# Side-chain changes in a nanobody against a nitrite reductase small subunit

The starting design was a 124-residue nanobody directed at the small subunit of nitrite reductase [NAD(P)H] from Gammaproteobacteria. The structures and binding effects described here, however plausible, are predictions and were not measured.

Target: MNSKVHLDNMNSAGWQDVCATDDVMPGTGVAARIQGIQVALFHTEDGFFAIANHDPFSDANVLSRGILGDISGKLVVASPVYKQHFCLHTGICLEDMTVALPTWPVTVRDGRVLVSHQARLV

Starting nanobody: QVQLQESGGGLVQAGGSLRLSCAASEHISSFFVLGWFRQAPGKEREFVAAILVAYGITYYADSVKGRFTISRDNAKRTQYLQMSSLKPEDTAVYYCAATTKGAHLTRPGSFDYWGQGTQVTVSS

Predicted complex (target, then binder):
């Protein structure tokens, strides 16, 4: 199966082909639209992570411009506005655990970054 | 368009129990947060309970902890609020709510979808 047919099969199985792995510099993020929702996609040394781009503290779509970091072993992004930290695995705010963001599964196939159409399920 | 409909309200004596249901027009896995709020006459709508759907993590207002349990049926379009040890102070219209976005889970303004409400009246 060639790469185009394989990627088309992944899209029909609920995955969106967003970009090439090289389109996102390590340590940075970009905004993408997944089924009408703006999502921040980050390239980390542990792979790619996707979280809602909307920051509920500032009410703005800014998290793709946030600073990646590690706090007590948790991979986080800090909002560029008020600096709250969101865990990239869970979406939960470290400073206020009653604030949370959805996350999306991400996988890499054939040099392409694929993001699930649906936010992470239990 | 998402629609939510509560049921199960009614009149109950203090110390009694009720189970509220919230039927959604969408599968509940489509939502990031499901919640319950209530509003008594002359008061603002207040947080009761919420669940982060993906993780099953639950949150409760201090006034209901240990007495109320939020749950959902992953195979159905329904969430539940089991209320036990009811007090007259629990008398209110109860609303189910949902959002697909990041949320302040205890704030009504974070929720995009609301039911019409169901009356719960607890007599002494």
């Amino acid at each position: 199966m060639n790469s185009k047919v394989h990627l088309d099969n992944m899209n029909s199985a609920g995955w969106q082909d967003v970009c090439a792995t090289d389109d996102v510099m390590p340590g940075t993020g970009v905004a993408a639209r997944i089924q009408g929702i703006q999502v921040a996609l980050f390239h980390t040394e542990d792979g790619f992570f996707a979280i809602a781009n909307h920051d509920p503290f500032s009410d703005a779509n800014v998290l793709s411009r946030g600073i990646l970091g590690d706090i007590s072993g948790k991979l986080v992004v800090a909002s560029p506005v008020y600096k709250q930290h969101f865990c990239l695995h869970t979406g939960i705010c470290l400073e206020d655990m009653t604030v949370a963001l959805p996350t999306w599964p991400v996988t890499v196939r054939d040099g392409r970054v694929l993001v699930s159409h649906q936010a992470r399920l239990v | 368009q998402v629609q939510l409909q509560e049921s199960g309200g009614g009149l109950v004596q203090a110390g009694g129990s009720l189970r509220l249901s919230c039927a959604a027009s969408e599968h509940i896995s489509s939502f990031f947060v499901l919640g319950w709020f209530r509003q008594a006459p002359g008061k603002e709508r207040e947080f009761v309970a919420a669940i982060l759907v993906a993780y099953g993590i639950t949150y409760y207002a201090d006034s209901v902890k240990g007495r109320f349990t939020i749950s959902r049926d992953n195979a159905k379009r329904t969430q539940y609020l089991q209320m036990s040890s009811l007090k007259p102070e629990d008398t209110a219209v109860y609303y189910c709510a949902a959002t697909t976005k990041g949320a302040h889970l205890t704030r009504p303004g974070s929720f995009d979808y609301w039911g019409q409400g169901t009356q719960v009246t607890v007599s002494s």

Residues are numbered sequentially along each chain, without an antibody numbering scheme.

The binder's CDR3 lay along the target, with Ala103 and Leu105 forming backbone hydrogen bonds to target Ala100 and Thr98. Beside them, binder His104 met target Pro56, Phe57 and Val99, and Phe32 of CDR1 covered target Ala100, Leu101 and Pro102. CDR2 reached from target His89, Thr90 and Ile92 to the target's C-terminal tail, Leu121 and Val122.

Each design was made from the current lead, initially this starting design, and compared with it.

## Leu105 to Asn

The first design put asparagine in place of Leu105, which rested against target Thr98 and shared a backbone hydrogen bond with it. After this change, predicted affinity was much lower. No reliable pose emerged. Asparagine keeps the backbone groups, so the loss of leucine's nonpolar surface was a likely cause.

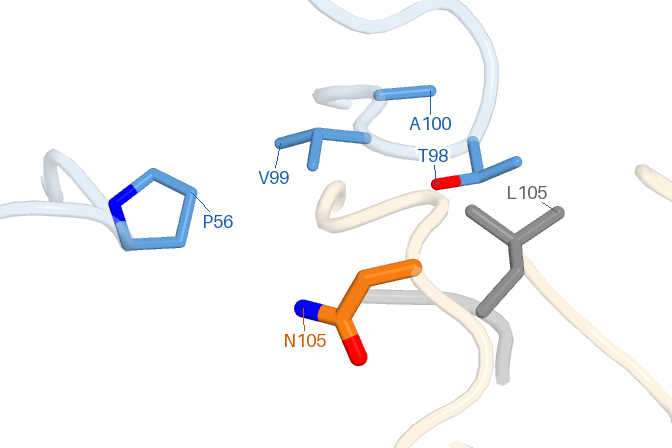
Asparagine in place of Leu105, overlaid on the earlier pose near target Thr98 and Val99, with the old side chain gray, the new one orange and target residues blue. Here and below, any dashes link polar atoms that lie close in one sampled model; the text follows the consensus of the predictions, so the two can differ.

## Lys101 to Asn, Ala103 to Leu

Asparagine went in place of Lys101, which grazed target Pro102, and leucine in place of Ala103, the backbone partner of target Ala100. Computed affinity decreased relative to the current lead, and the binder could not be placed with confidence. Leucine may have crowded the backbone pairing, although neither change was tested alone.

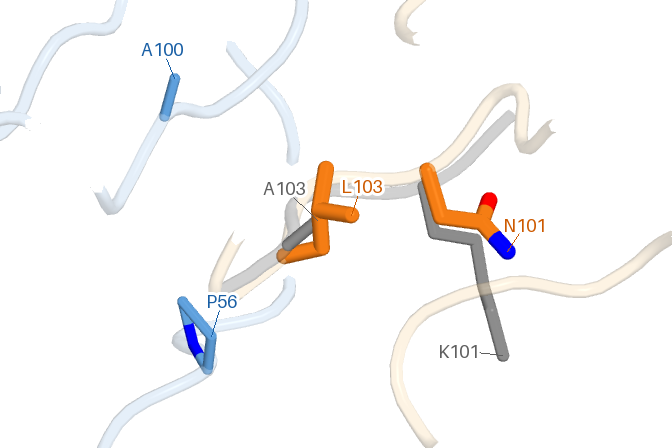
Leucine at 103, from the design also carrying Asn101, with target Pro56 and Ala100.

## Val53 to Gly, Ile57 to Tyr

This design had glycine in place of Val53 and tyrosine in place of Ile57. The old CDR2 residues only brushed target Val122 and Ile92, respectively. The variant's modelled grip was far tighter than before, and it became the current lead.

Tyr57 packed against target Ile92. Gly53 itself made little contact, but target Val122 gained a backbone hydrogen bond with binder Phe31 and a contact with framework Arg72, while binder Ala54 lost its packing on target Leu121. Removing the valine side chain probably made room for the tail to settle.

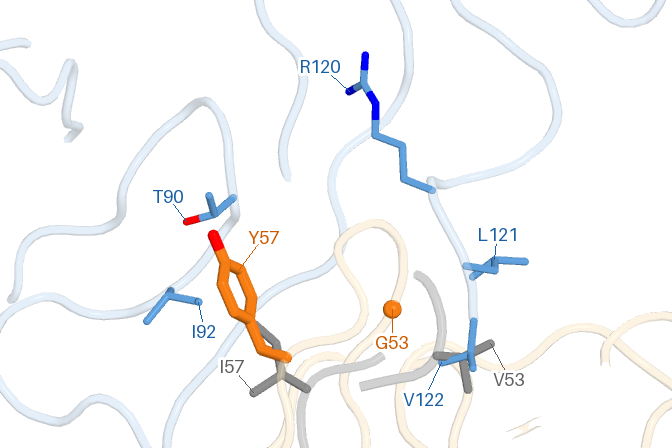
Glycine in place of Val53 and tyrosine in place of Ile57, with target Ile92, Leu121 and Val122.

## His104 to Phe

Phenylalanine was put in place of His104, which in the current lead lay against target Phe57 and Val99. The predicted interaction was strengthened, and this design took over as the current lead. Phe104 kept those neighbors and also packed on target Pro56. All are nonpolar, so a hydrocarbon ring plausibly suited them better than histidine's polar imidazole.

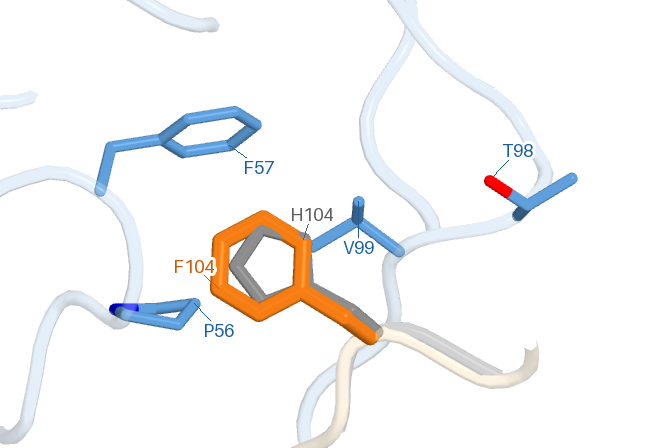
Phenylalanine in place of His104, with target Pro56, Phe57 and Val99.

## Ala54 to Val, Tyr57 to Ile

Valine went in place of Ala54, which now touched target Arg120 and hydrogen-bonded to the backbone of target Leu121. Isoleucine went in place of Tyr57, the partner of target Ile92. The expected hold was much looser, and the current lead stood.

The binder shifted, bringing Val54 to target His54 and Ile57 to target Ile37, Pro102, Trp104 and Ala119. These new contacts evidently did not compensate for the original arrangement.

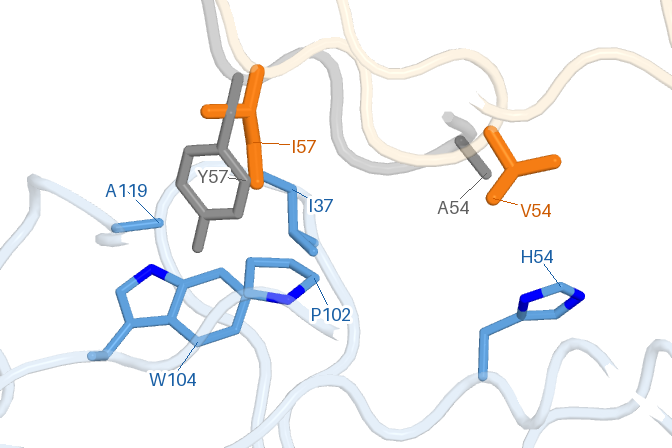
Valine in place of Ala54 and isoleucine in place of Tyr57, with the earlier binder overlaid on the new pose near target Ile37, His54, Pro102 and Trp104.

## Tyr57 to Ile

Isoleucine in place of Tyr57 was then tried alone, removing the ring that lay on target Ile92. Predicted affinity was lower. Ile57 hardly reached that residue, and a new hydrogen bond from binder Arg72 to the backbone of target Val122 did not offset the loss. Tyrosine's longer, broader side chain probably bridged a gap that isoleucine left open.

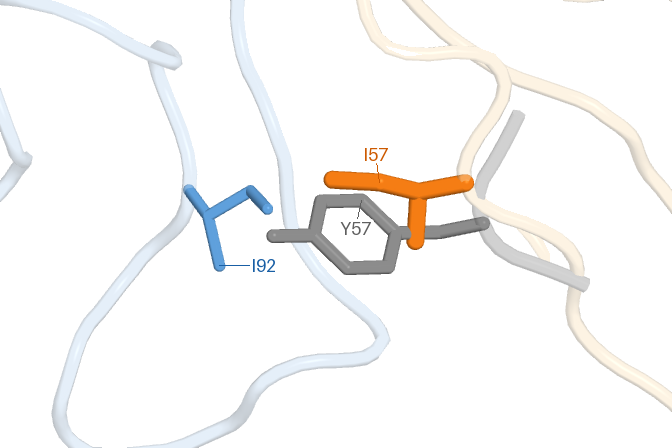
Isoleucine in place of Tyr57, with target Ile92.

## Phe31 to Leu, Leu105 to Tyr

This design carried leucine in place of Phe31, whose backbone bonded to target Val122, and tyrosine in place of Leu105, which sat on target Thr98. Against the current lead, computed affinity decreased sharply, and no dependable pose was found. Either change could have been responsible, though the result echoed the earlier loss on replacing Leu105.

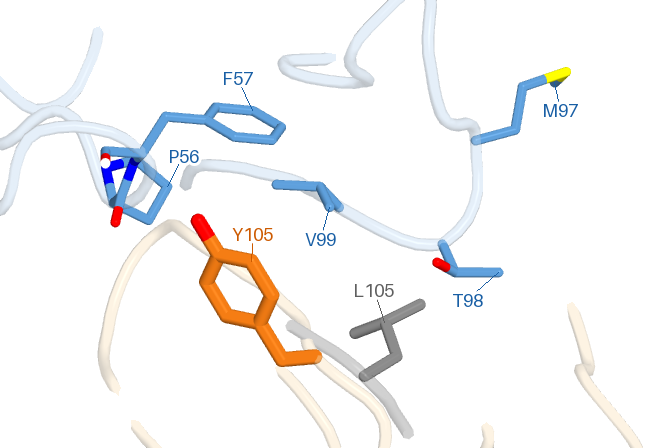
Tyrosine in place of Leu105, overlaid on the earlier pose near target Met97, Thr98 and Val99.

## Gly53 to Val, Tyr57 to Ile

Valine in place of Gly53 and isoleucine in place of Tyr57 restored the starting residues at positions that skimmed the target's tail and packed on its Ile92. The modelled grip was far looser than before.

Target Val122 lost its hydrogen bond to binder Phe31 and its packing with binder Leu34 and Arg72. Binder Ala54 and Ala103 picked up contacts with target Leu121 and Pro56. Since the loss exceeded that from Ile57 alone, both Gly53 and Tyr57 appeared to contribute.

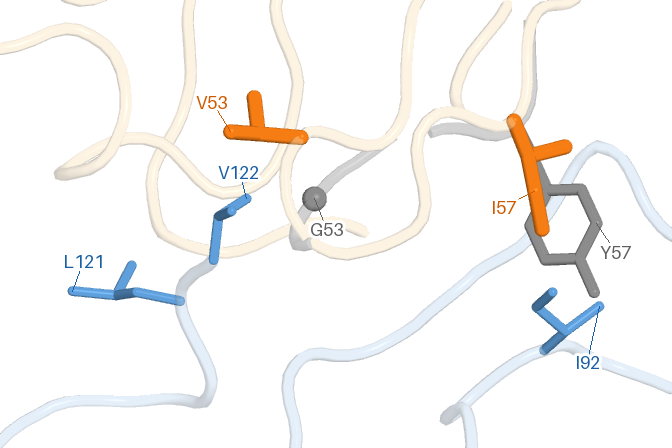
Valine in place of Gly53 and isoleucine in place of Tyr57, with target Ile92, Leu121 and Val122.

## Phe31 to Pro, Gly53 to Tyr, Tyr55 to Phe, Ala103 to Ser

Beside the target's tail, proline went in place of Phe31 and tyrosine in place of Gly53. Phenylalanine went in place of Tyr55, which bonded to the backbone of target His89 and packed on Thr90, and serine in place of Ala103, opposite target Ala100. The predicted interaction was greatly weakened.

Ser103 kept the backbone pairing. Phe55, lacking a hydroxyl, lost its hydrogen bond but lay against target Thr90 and Arg120. Target Val122 again lost its links to binder positions 31, 34 and 72, which suggested crowding by Tyr53 without isolating it.

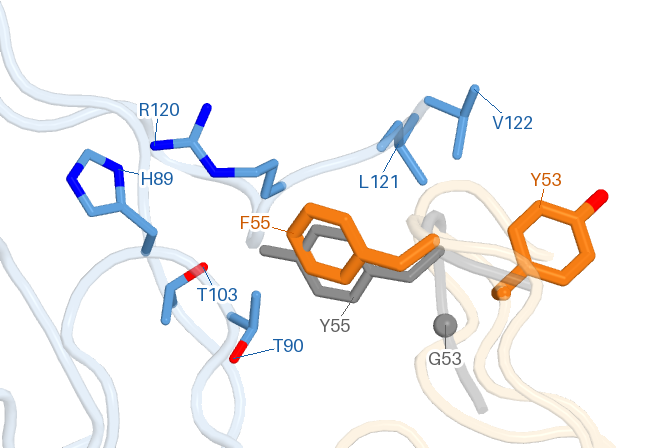
Tyrosine in place of Gly53 and phenylalanine in place of Tyr55, with target His89, Thr90 and Arg120 to Val122.

## Phe31 to Pro, Leu34 to Phe, Tyr55 to Phe, Tyr59 to Leu

Proline in place of Phe31 and phenylalanine in place of Tyr55 were tried again. They came with phenylalanine in place of Leu34, which touched target Val122, and leucine in place of Tyr59, which packed on target Met97 and Thr98 and bonded to the Met97 backbone. The expected hold was about as tight as before, and the current lead was kept.

The hydrogen bonds from all the replaced residues disappeared, as did the contact of binder Arg72 with target Val122. However, Phe34 still met Val122, Phe55 packed on target His89, Thr90 and Arg120, and Leu59 retained target Thr98. Binder Tyr57 took over the bond to target Met97, so gains may have balanced losses. The tolerance of Pro31 and Phe55 here pointed to Tyr53 or Ser103 as the previous design's problem.

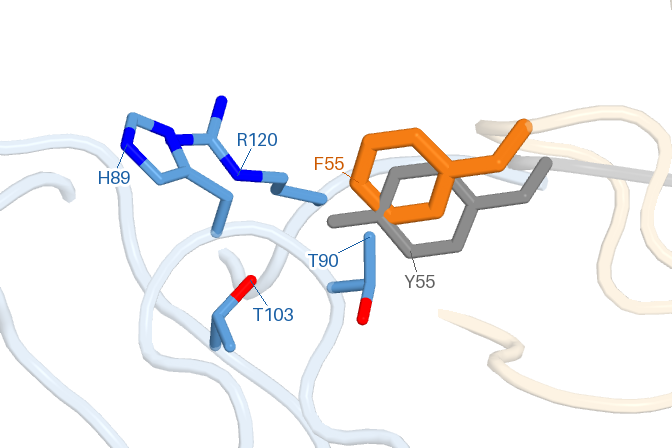
Phenylalanine in place of Tyr55, with target His89, Thr90, Thr103 and Arg120.

## Gly53 to Glu

The only change was glutamate in place of Gly53, which lay lightly against target Leu121 and Val122. Predicted affinity was much lower. Glu53 packed on Val122, but binder Leu34 and Arg72 no longer did. The side chain seemed to intrude on the tail's space, and its charge may also have been unwelcome near the target's terminal carboxylate.

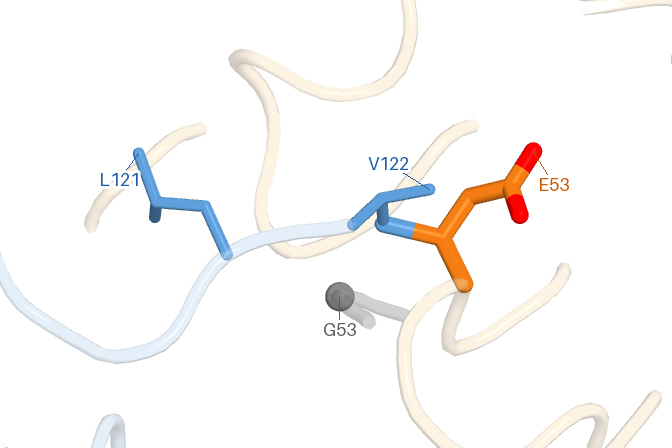
Glutamate in place of Gly53, with target Leu121 and Val122.

## Ala54 to Met, Ala103 to Tyr, Leu105 to Tyr, Thr106 to Asp

Methionine went in place of Ala54, next to target Arg120 and Leu121. In CDR3, tyrosine went in place of both Ala103 and Leu105, and aspartate in place of Thr106, altering the stretch that lay on target Thr98 and Ala100. Computed affinity fell steeply relative to the current lead, with no trustworthy pose. Bulky rings may have obstructed the close backbone pairing, but no single change could be blamed.

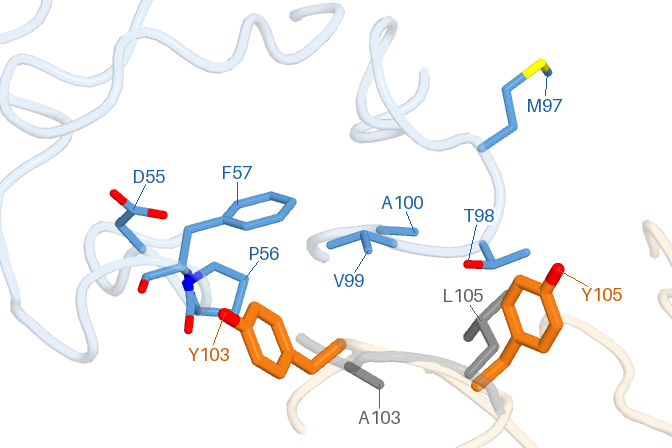
Tyrosines in place of Ala103 and Leu105, overlaid on the earlier pose near target Pro56, Phe57 and Met97 to Ala100.

## Ile28 to Thr, Ala54 to Val, Tyr55 to His, Ser110 to Gln

Threonine in place of Ile28 and glutamine in place of Ser110 altered positions with no lasting target contact. Valine went in place of Ala54, by target Arg120 and Leu121, and histidine in place of Tyr55, by target His89 and Thr90. The modelled grip was tighter than before, making this the current lead.

Thr28 and Gln110 stayed clear of the target. Val54 packed on target Arg120 and Leu121 without the former backbone bond, and His55 both touched target Thr90 and bonded to its backbone. Target Val122 lost binder Leu34 but gained Ser30, Asn74 and a hydrogen bond from Arg72. A better-seated tail may explain the gain, which belonged to the changes as a set. Val54, earlier part of a shifted design, was evidently acceptable in this company.

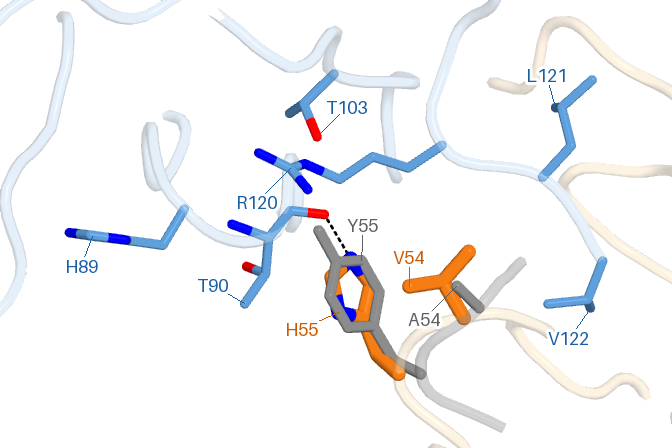
Valine in place of Ala54 and histidine in place of Tyr55, with target His89, Thr90, Arg120 and Leu121.

## Phe32 to Gln, Gly53 to Asp

Glutamine went in place of Phe32, which covered target Ala100, Leu101 and Pro102, and aspartate in place of Gly53, close to target Val122. The predicted interaction was severely weakened, and the pose became uncertain. Both changes brought polar groups to nonpolar side chains, so either could have contributed.

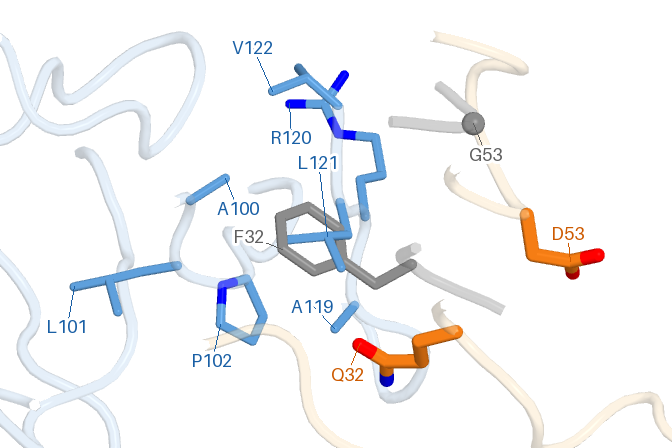
Glutamine in place of Phe32 and aspartate in place of Gly53, with target Ala100 to Pro102 and Ala119 to Val122.

## Gly53 to Asp, Tyr57 to Lys

Aspartate in place of Gly53, beside target Val122, was next paired with lysine in place of Tyr57, which lay on target Ile92. The expected hold was much looser.

Asp53 only skimmed the tail, and Lys57 scarcely met target Ile92 and Met97. Binder Ser30 and Thr100 lost their packing on the tail, and binder His55 lost its bond to target Thr90. Crowding at 53 and the missing ring at 57 were both plausible causes.

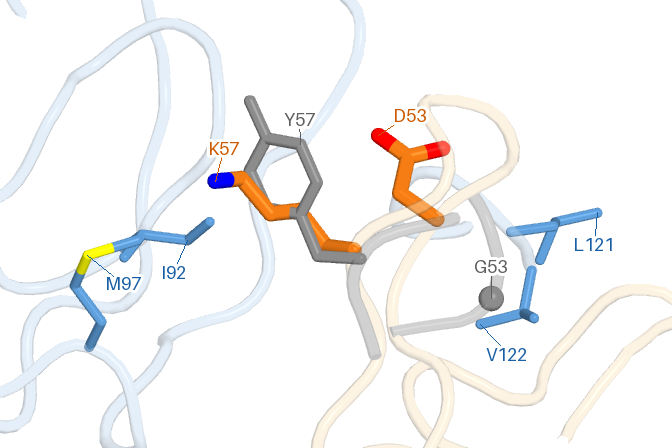
Aspartate in place of Gly53 and lysine in place of Tyr57, with target Ile92, Met97, Leu121 and Val122.

## Gly53 to Met

Methionine in place of Gly53 put a flexible, uncharged side chain at the position bordering target Val122. Predicted affinity was much lower. Met53 made little contact, while Val122 lost its packing with binder Ser30 and its hydrogen bonds to binder Phe31 and Arg72. Charge alone therefore could not explain this position, and lack of room fitted every replacement tried.

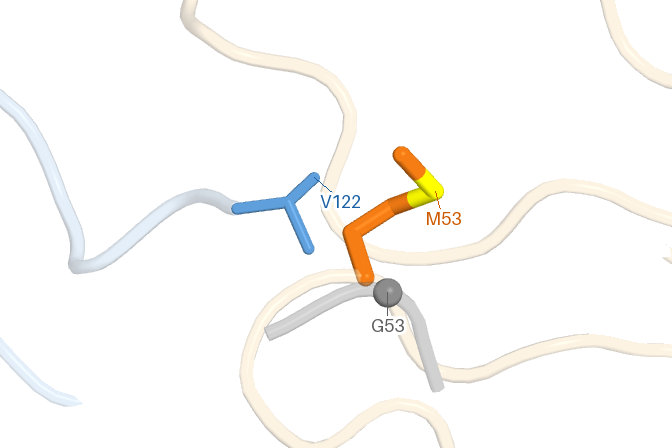
Methionine in place of Gly53, with target Val122.

## The resulting design and the target's preferences

The best design overall carried Thr28, Gly53, Val54, His55, Tyr57, Phe104 and Gln110. It had a confidently modelled interface and was predicted to bind far better than the starting nanobody.

Final nanobody: QVQLQESGGGLVQAGGSLRLSCAASEHTSSFFVLGWFRQAPGKEREFVAAILGVHGYTYYADSVKGRFTISRDNAKRTQYLQMSSLKPEDTAVYYCAATTKGAFLTRPGQFDYWGQGTQVTVSS

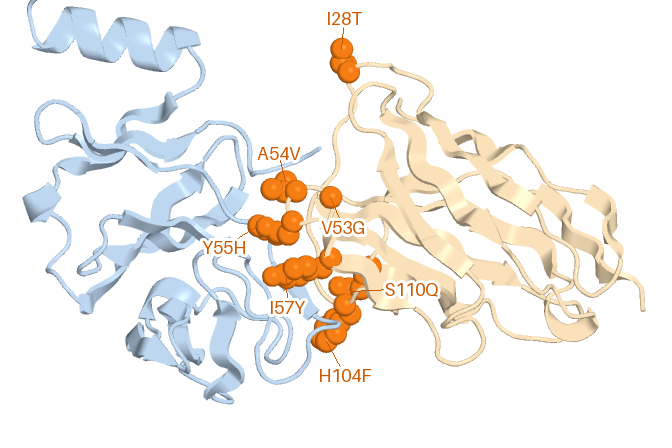
The whole final complex, with the target pale blue, the binder pale orange and side chains that differ from the start as orange spheres.

The predictions favored leaving room for the target's C-terminal tail. Glycine at binder position 53 appeared to let target Val122 settle among binder Ser30, Phe31, Arg72 and Asn74. They also favored aromatic rings at binder 57, against target Ile92, and at binder 104, where phenylalanine covered target Pro56, Phe57 and Val99.

In CDR3, they favored keeping small Ala103 and aliphatic Leu105, whose backbones paired with target Ala100 and Thr98. Binder Phe32 also looked worth keeping over target Ala100 to Pro102, although the evidence at 32 and 103 came only from combined changes. Binder positions 31, 34, 54, 55 and 59 accepted alternatives in some combinations.

The changes to avoid, by these predictions, were an added side chain at 53, loss of the ring at 57, a small polar residue at 105 and, less certainly, extra bulk at 103 or 105.